# Tuning a minibinder against a Bacillaceae SLAP domain-containing protein

Target sequence: MQTLQYESAWNKTISQQDRTLVEETFKKAALTADPIQFTPLRIDWNYKRELLVIVIVHNTTESDYTFNQEKLSLKLHDITLAEHTFTIPNLLVKAKTSMPWTFIFPVGSYQENSNIKDGRLEITR

Starting binder, 65 residues: QVIDEDYVDAFIWIDQNGTPWVSAEIDGEERDYEIDEFDSDEGTATFVDDDGEEVIVPVSLFSLQ

Folding the sequences together gives this model.
Amino acid sequence: MQTLQYESAWNKTISQQDRTLVEETFKKAALTADPIQFTPLRIDWNYKRELLVIVIVHNTTESDYTFNQEKLSLKLHDITLAEHTFTIPNLLVKAKTSMPWTFIFPVGSYQENSNIKDGRLEITR
Amino acid sequence: QVIDEDYVDAFIWIDQNGTPWVSAEIDGEERDYEIDEFDSDEGTATFVDDDGEEVIVPVSLFSLQ
Repeated sequence: MQTLQYESAWNKTISQQDRTLVEETFKKAALTADPIQFTPLRIDWNYKRELLVIVIVHNTTESDYTFNQEKLSLKLHDITLAEHTFTIPNLLVKAKTSMPWTFIFPVGSYQENSNIKDGRLEITR
Repeated sequence: QVIDEDYVDAFIWIDQNGTPWVSAEIDGEERDYEIDEFDSDEGTATFVDDDGEEVIVPVSLFSLQ
């Protein structure tokens, strides 16, 4: 059974109101057979103009998952809005577990597009 | 403590090292601040501003309208 869990820093810095919203988003997620998939939460920028793509990461498999040289794309329809390769040794997504996470896309890895907040994250290939 | 209402569109995010940040607009300028404290019941973050003053700001993970 898929469960929602929080990485320790997330667990310490999420309000009760936002926790409820993440839980509701998780419950409404229409998960596919894809082993690793994402549900959007928020897209925004920090002061350094890095693109912050905040999602629930779903591991639907029976094995723990870590991002190692994993290429991710932010897409809107057939348009690739951002693309970057991630290695995140501190993120362990356990079997049958969903976790919120921030994927930081550096300047130059995304297009300036007014619809970028409608983009959907996916693993490329 | 007194909530500072001068920070606009303040939101919290957590970087890949587990460090929490607030991104917000103050006086028409965008700023990032590393959080000193977070109150999960109030949804507020405490950080040190550019003048060295401790401030308490309401924040959210999701965009507010």

The target is a SLAP domain-containing protein from Bacillaceae, possibly just one domain of it. All structures and binding outcomes here are computed predictions, not measurements.

The site spans helices, strands and loops. On the binder's first strand, Phe11 and Trp13 lie against target Leu52 and its polar neighbors, while Ile14 meets target Ala9 and Trp10. Binder loop residues Leu61 and Phe62 reach a patch that includes target Trp10, Leu21, Val22, Leu41 and Ile54. The binder's third strand runs past target Asn46, Tyr47 and Arg49, and its fourth touches the stretch from target Thr13 to Ser15.

Each round mutates the working design, meaning the best binder so far.

## Round 1: W13N

Predicted binding is sharply reduced by W13N. Binder Trp13 rests against target Asn46 and Leu52, and with asparagine there the binder cannot be placed reliably. A small polar amide probably cannot replace the indole's broad packing surface. Trp13 stays.

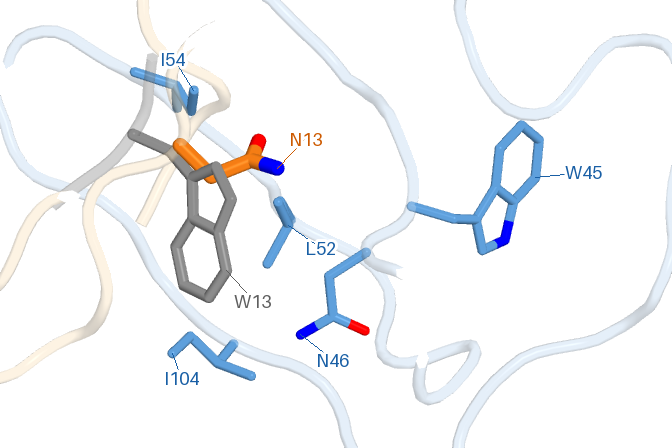
W13N laid onto the earlier design's pose, with the old side chain gray, the new one orange and target residues, including Asn46 and Leu52, blue. The close-ups each come from a single predicted structure, whose polar contacts are dashed; the description keeps to bonds found in a majority of the models.

## Round 2: Q16A

Q16A leaves predicted binding essentially unchanged. Binder Gln16, in a loop, only grazes target Asn90, Trp101 and Ile104. Alanine makes a backbone hydrogen bond to that asparagine, while binder Phe62 loses its packing against target Asp18. The glutamine side chain seems to contribute little, and the mutation is not kept.

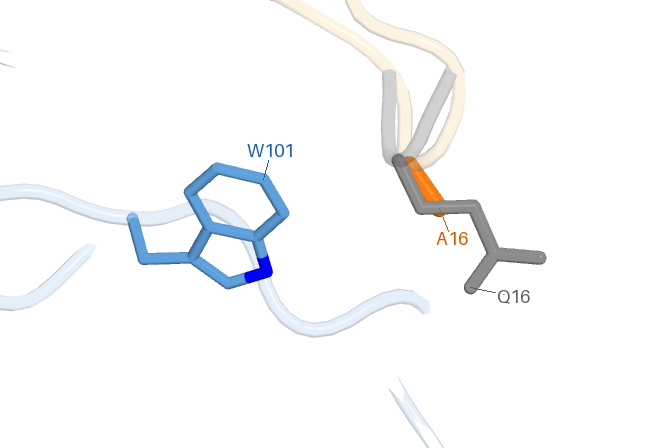
Q16A beside target Trp101.

## Round 3: L61E

L61E is computed to be unfavorable. Binder Leu61 nestles against target Trp10, Asp18 and Ile54, with backbone hydrogen bonds to target Asp18 and Arg42. Glutamate holds no stable contact. Binder Ser40 also loses its backbone bond to target Gln16, and binder Phe62 leaves target Leu21 and Leu41. A carboxylate likely suits neither the hydrophobic patch nor the nearby aspartate, so leucine remains.

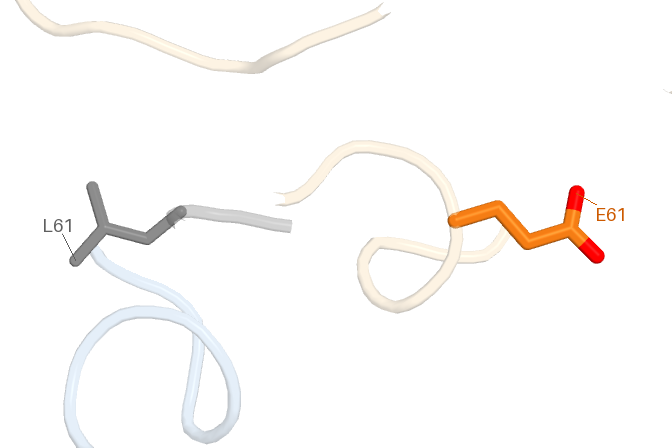
L61E with the old binder laid onto the new pose and no target residue near enough to draw.

## Round 4: E30L

With E30L, the modelled interface improves. Binder Glu30, on the third strand, forms a salt bridge with target Arg49, which leucine trades for packing against target Trp45. Charged groups pay a price for shedding water, so covering an aromatic surface may be worth more here than the ion pair. E30L enters the working design.

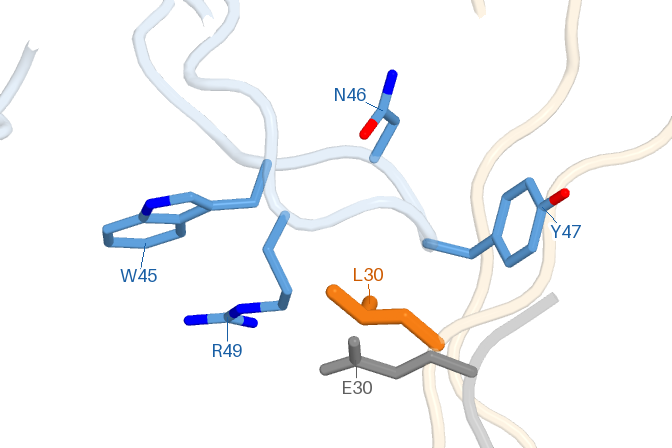
E30L with target Trp45, Asn46, Tyr47 and Arg49.

## Round 5: Q16A

Q16A, now on the E30L background, is computed to be neutral. Both glutamine and alanine merely brush target Asn90 and Trp101. Binder Leu30 picks up target Asn46 without evident benefit, and the working design stays as it is.

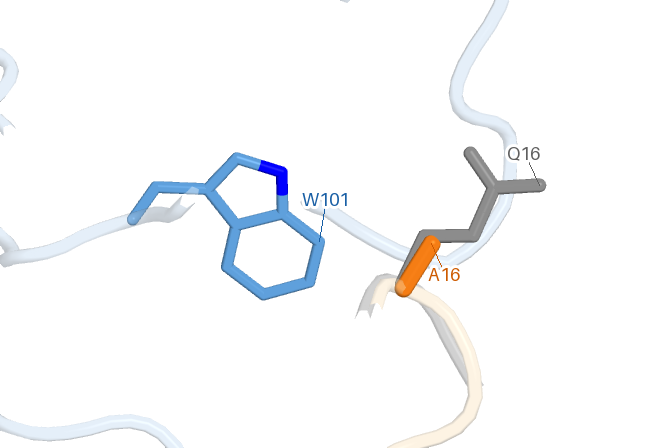
Q16A near target Trp101.

## Round 6: G43A

G43A is inferior by the score. This fifth-strand position skims target Ser15 with either residue, and binder Leu30 gains packing on target Asn46, so the contacts do not explain the loss. Glycine may allow a backbone geometry that alanine strains. It is retained.

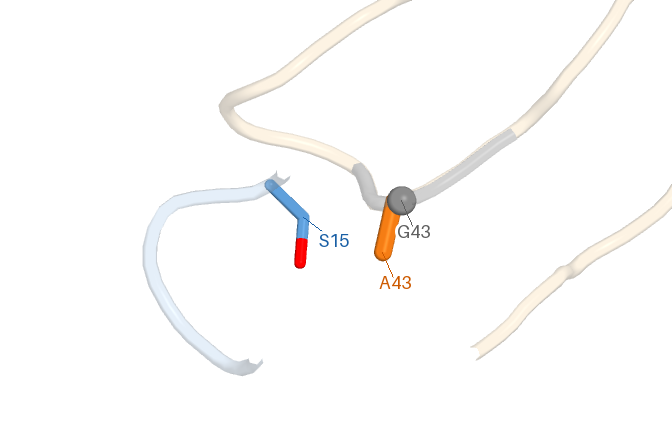
G43A next to target Ser15.

## Round 7: I14V

Predicted binding is about the same after I14V. Valine preserves binder Ile14's packing on target Trp10 and its backbone hydrogen bond to target Thr102. It also touches target Ala9, while binder Leu30 again reaches target Asn46. Both side chains are hydrophobic, beta-branched and comfortable in strands, which plausibly makes them interchangeable. The working design keeps isoleucine.

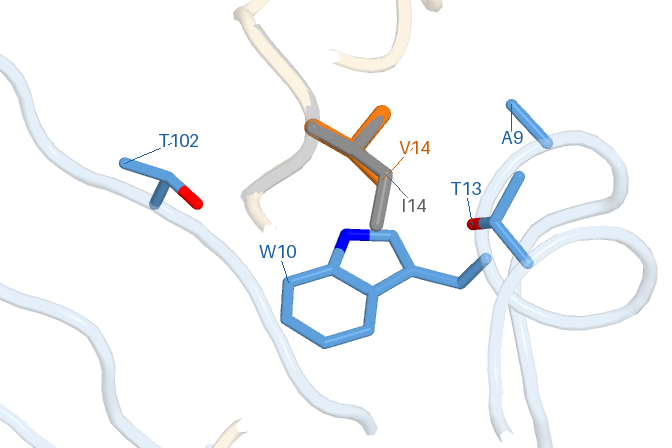
I14V among target Ala9, Trp10, Thr13 and Thr102.

## Round 8: F11H/L61I

The modelled interface deteriorates with F11H/L61I. Binder His11 retains packing on target Arg42 and Asp44 and hydrogen bonds to the backbone of target Trp45, but gives up target Leu52. Binder Ile61 keeps leucine's contacts and adds target Ile14.

Elsewhere, binder Ile14 loses its backbone bond to target Thr102, and binder Asp9 approaches the similarly charged target Asp44. Binder Ser60 gains a backbone bond to target Arg42, and binder Leu30 meets target Asn46. Lost hydrophobic cover and charge repulsion could outweigh those gains, but neither mutation can be blamed alone. Both are dropped.

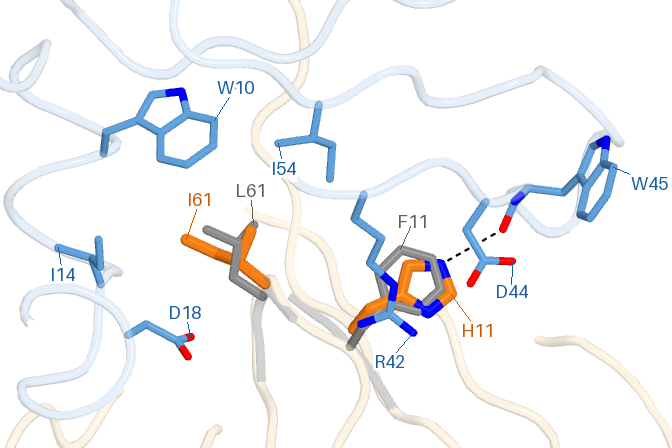
F11H/L61I with target residues including Trp10, Asp18, Arg42, Asp44 and Trp45.

## Round 9: F38M

F38M is computed to be favorable. On the fourth strand, binder Phe38 lies across target Thr13, Ile14 and Ser15, whereas methionine touches only the threonine. Binder Pro20 loses target Thr13, but binder Ile14 gains it, binder Leu30 packs against target Asn46, and binder Ser40 adds a hydrogen bond to the backbone of target Gln16.

A slimmer, more flexible hydrophobic side chain may let the rest of the binder settle more comfortably. F38M is carried forward.

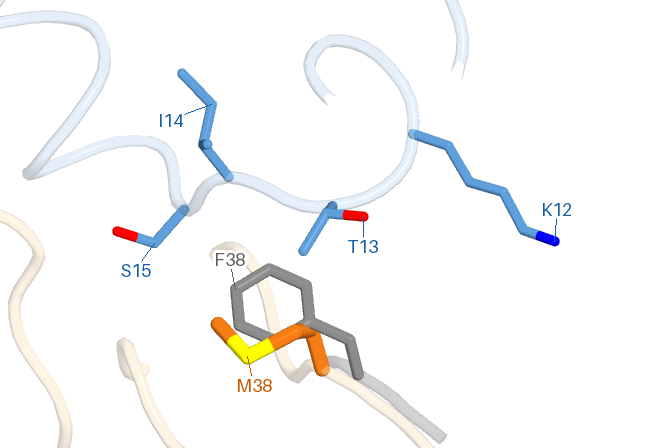
F38M against target Lys12, Thr13, Ile14 and Ser15.

## Round 10: Q16E

Q16E is level with the working design by the score. Binder Gln16 now leans on target Trp101, and glutamate does likewise while adding a backbone hydrogen bond to target Asn90. Negative charge appears tolerated here without being useful, and the mutation is set aside.

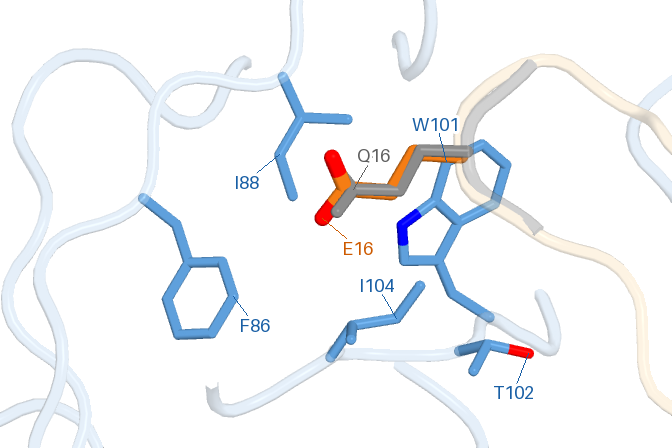
Q16E with target Phe86, Ile88, Trp101, Thr102 and Ile104.

## Round 11: E42F

E42F makes no appreciable difference to predicted binding. Either side chain at this binder loop position only glances off target Gln17. The ring presumably finds no surface to bury itself against, so glutamate stays.

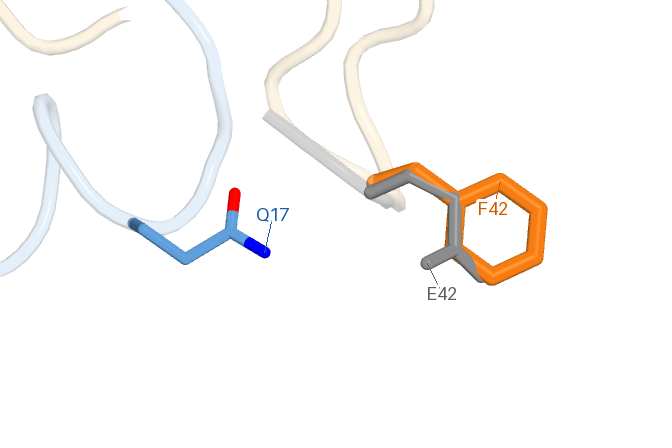
E42F beside target Gln17.

## Round 12: Q16D/G18E

Predicted binding is improved by Q16D/G18E. Binder Asp16 exchanges packing on target Trp101 for a backbone hydrogen bond to target Asn90. On the second strand, binder Gly18 hardly reaches target Ala9, while Glu18 packs against both target Ala9 and Glu7, despite sharing the latter's charge. Binder Ile14 regains target Ala9, and at target Thr13, binder Pro20 returns as binder Ile12 leaves.

The added packing may outweigh the repulsion, though the credit cannot be divided between the mutations. Both join the working design.

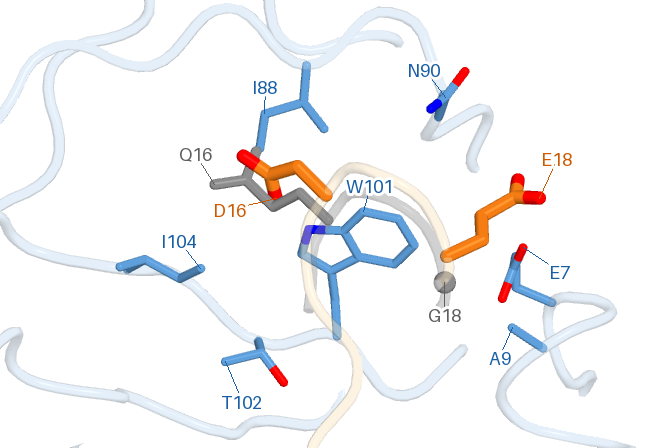
Q16D/G18E with target residues including Glu7, Ala9, Asn90 and Trp101.

## Round 13: M38Q

The modelled interface deteriorates badly with M38Q. Binder Met38 sits on target Thr13, but glutamine finds no lasting partner. Binder Leu30 and Arg31 also lose target Tyr47, and binder Ser40 loses its added bond to target Gln16. Glutamine is close to methionine in size, and phenylalanine also held contact here, so polarity is the likely problem. Methionine is retained.

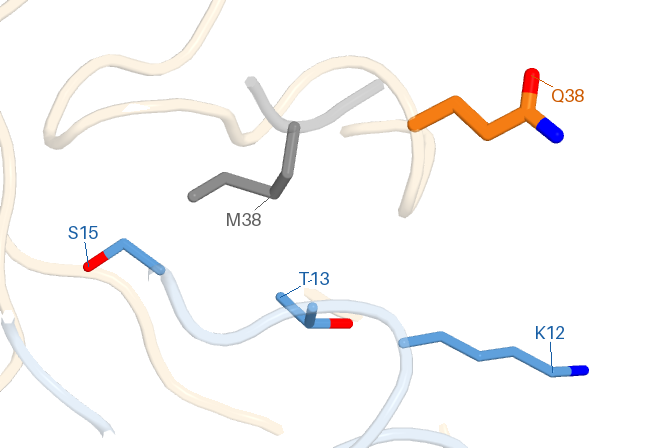
M38Q near target Lys12, Thr13 and Ser15.

## Round 14: E18N

E18N is computed to be roughly neutral. Asparagine keeps the packing on target Ala9 and replaces the like-charge contact with target Glu7 by a hydrogen bond. That looks like better chemistry, but the repulsion may be mild, or its relief offset by lost packing. Binder Glu18 stays.

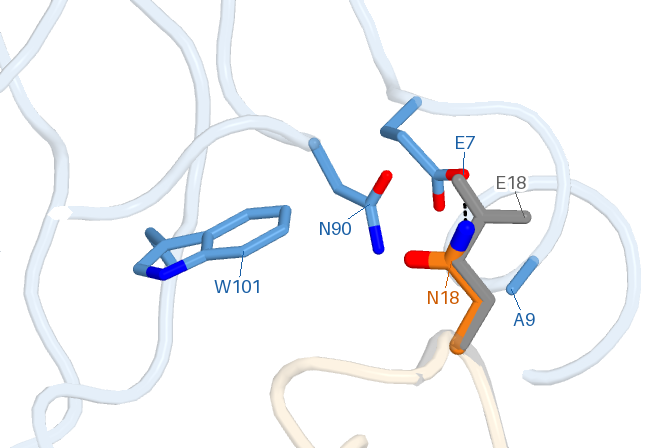
E18N with target Glu7, Ala9, Asn90 and Trp101.

## Round 15: I14N

I14N is far inferior by the score. Binder Ile14 fits against target Ala9, Trp10 and Thr13 and bonds through its backbone to target Thr102, whereas the variant has no trustworthy bound pose. Since valine was tolerated, the position probably needs a hydrophobic, strand-friendly side chain more than an exact size. The mutation is discarded.

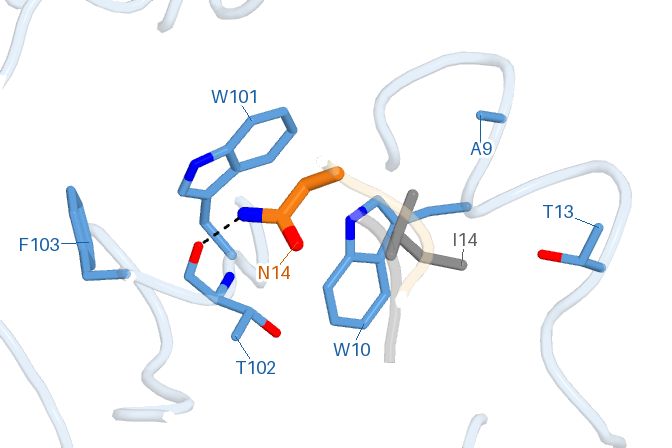
I14N with target residues including Ala9, Trp10, Thr13 and Thr102.

## Round 16: W13F

W13F greatly reduces predicted binding. Phenylalanine touches target Asn46 and Leu52 just as tryptophan does, so the contact partners leave the drop unexplained. Taken with W13N, it suggests that the indole's size or shape matters and aromatic character alone is insufficient. The binder keeps Trp13.

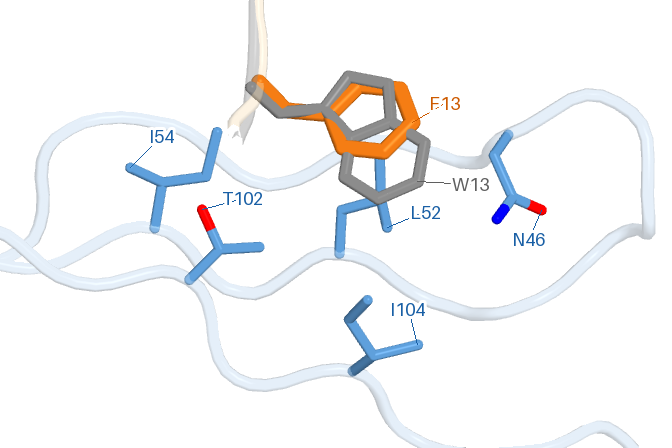
W13F among target Asn46, Leu52, Ile54, Thr102 and Ile104.

## Round 17: E42S

With E42S, predicted binding is effectively unchanged. Neither residue holds a persistent target contact, and binder Glu18 slips off target Ala9 at no clear cost. Acidic, aromatic and small polar side chains fare alike here, suggesting a peripheral position. Serine is not adopted.

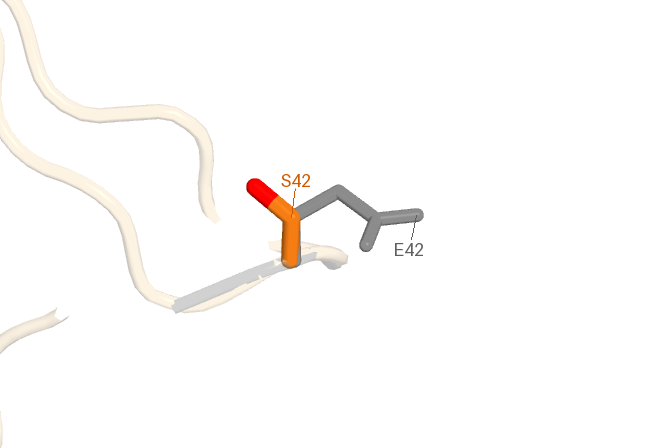
E42S, with no target residue close enough to show.

## Round 18: F11R

F11R is computed to be strongly unfavorable. Binder Phe11 lies against target Arg42, Asp44 and Leu52, and the arginine variant yields no convincing placement. Although it could in principle pair with the aspartate, it likely brings positive charge too near target Arg42 and covers the leucine poorly. Phenylalanine remains.

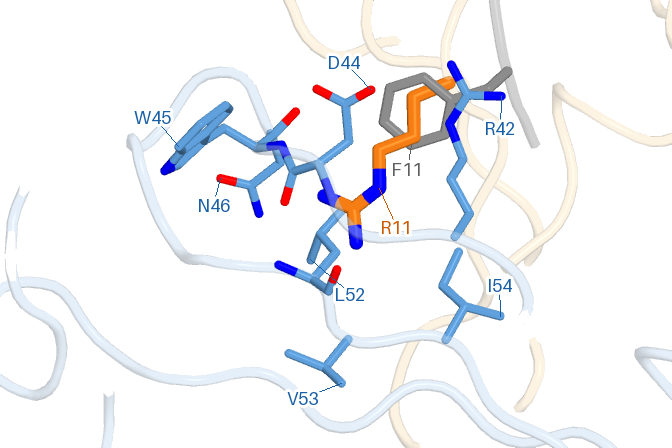
F11R laid onto the earlier design's pose, with target residues including Arg42, Asp44 and Leu52.

## Round 19: F62W

Predicted binding is reduced with F62W. Binder Phe62 contacts target Leu21, Val22 and Leu41, with a backbone hydrogen bond to target Arg42. Tryptophan keeps the leucines and reaches target Thr25, but loses the valine and the hydrogen bond. The larger ring may push the loop out of position, and it is not kept.

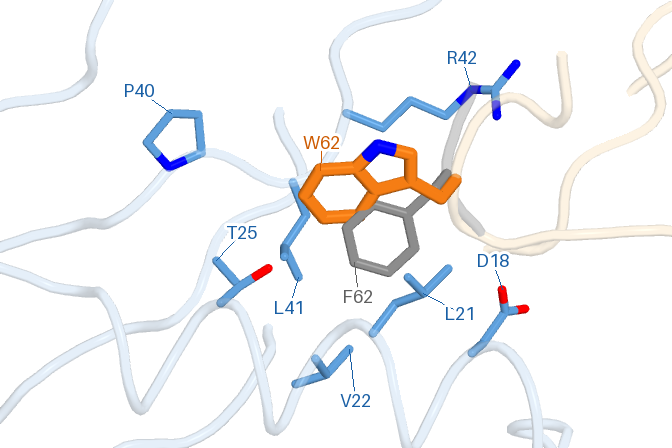
F62W with target residues including Leu21, Val22, Thr25, Leu41 and Arg42.

## The final design

The best design is the one from round 12, carrying Q16D/G18E/E30L/F38M. It is far superior to the start by the score, and its interface is predicted with confidence.

Final sequence: QVIDEDYVDAFIWIDDNETPWVSAEIDGELRDYEIDEMDSDEGTATFVDDDGEEVIVPVSLFSLQ

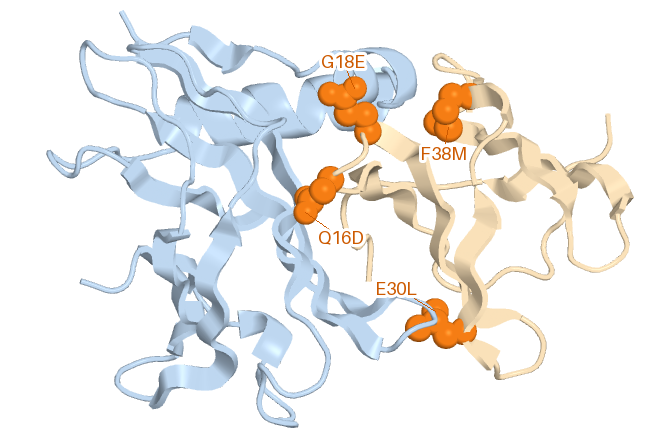
The whole final complex, with the target pale blue, the binder pale orange and side chains that differ from the start as orange spheres.

## What this target wants from a binder

The predictions favor hydrophobic anchors on the binder's first strand: phenylalanine at 11 and tryptophan at 13 over target Leu52, and isoleucine or valine at 14 against target Trp10. They also favor binder Leu61 and Phe62, which pair nonpolar packing with backbone hydrogen bonds to target Arg42.

Around those anchors, the models prefer leucine to glutamate at binder position 30, beside target Trp45, and flexible, nonpolar methionine at 38, on target Thr13. Binder Asp16 is favored in combination with glutamate or asparagine at 18. Changes at 16 alone, or at 42, make little predicted difference.

The predictions argue against polar or charged replacements at binder positions 11, 13, 14, 38 and 61, a smaller ring at 13, a larger one at 62, and alanine in place of binder Gly43.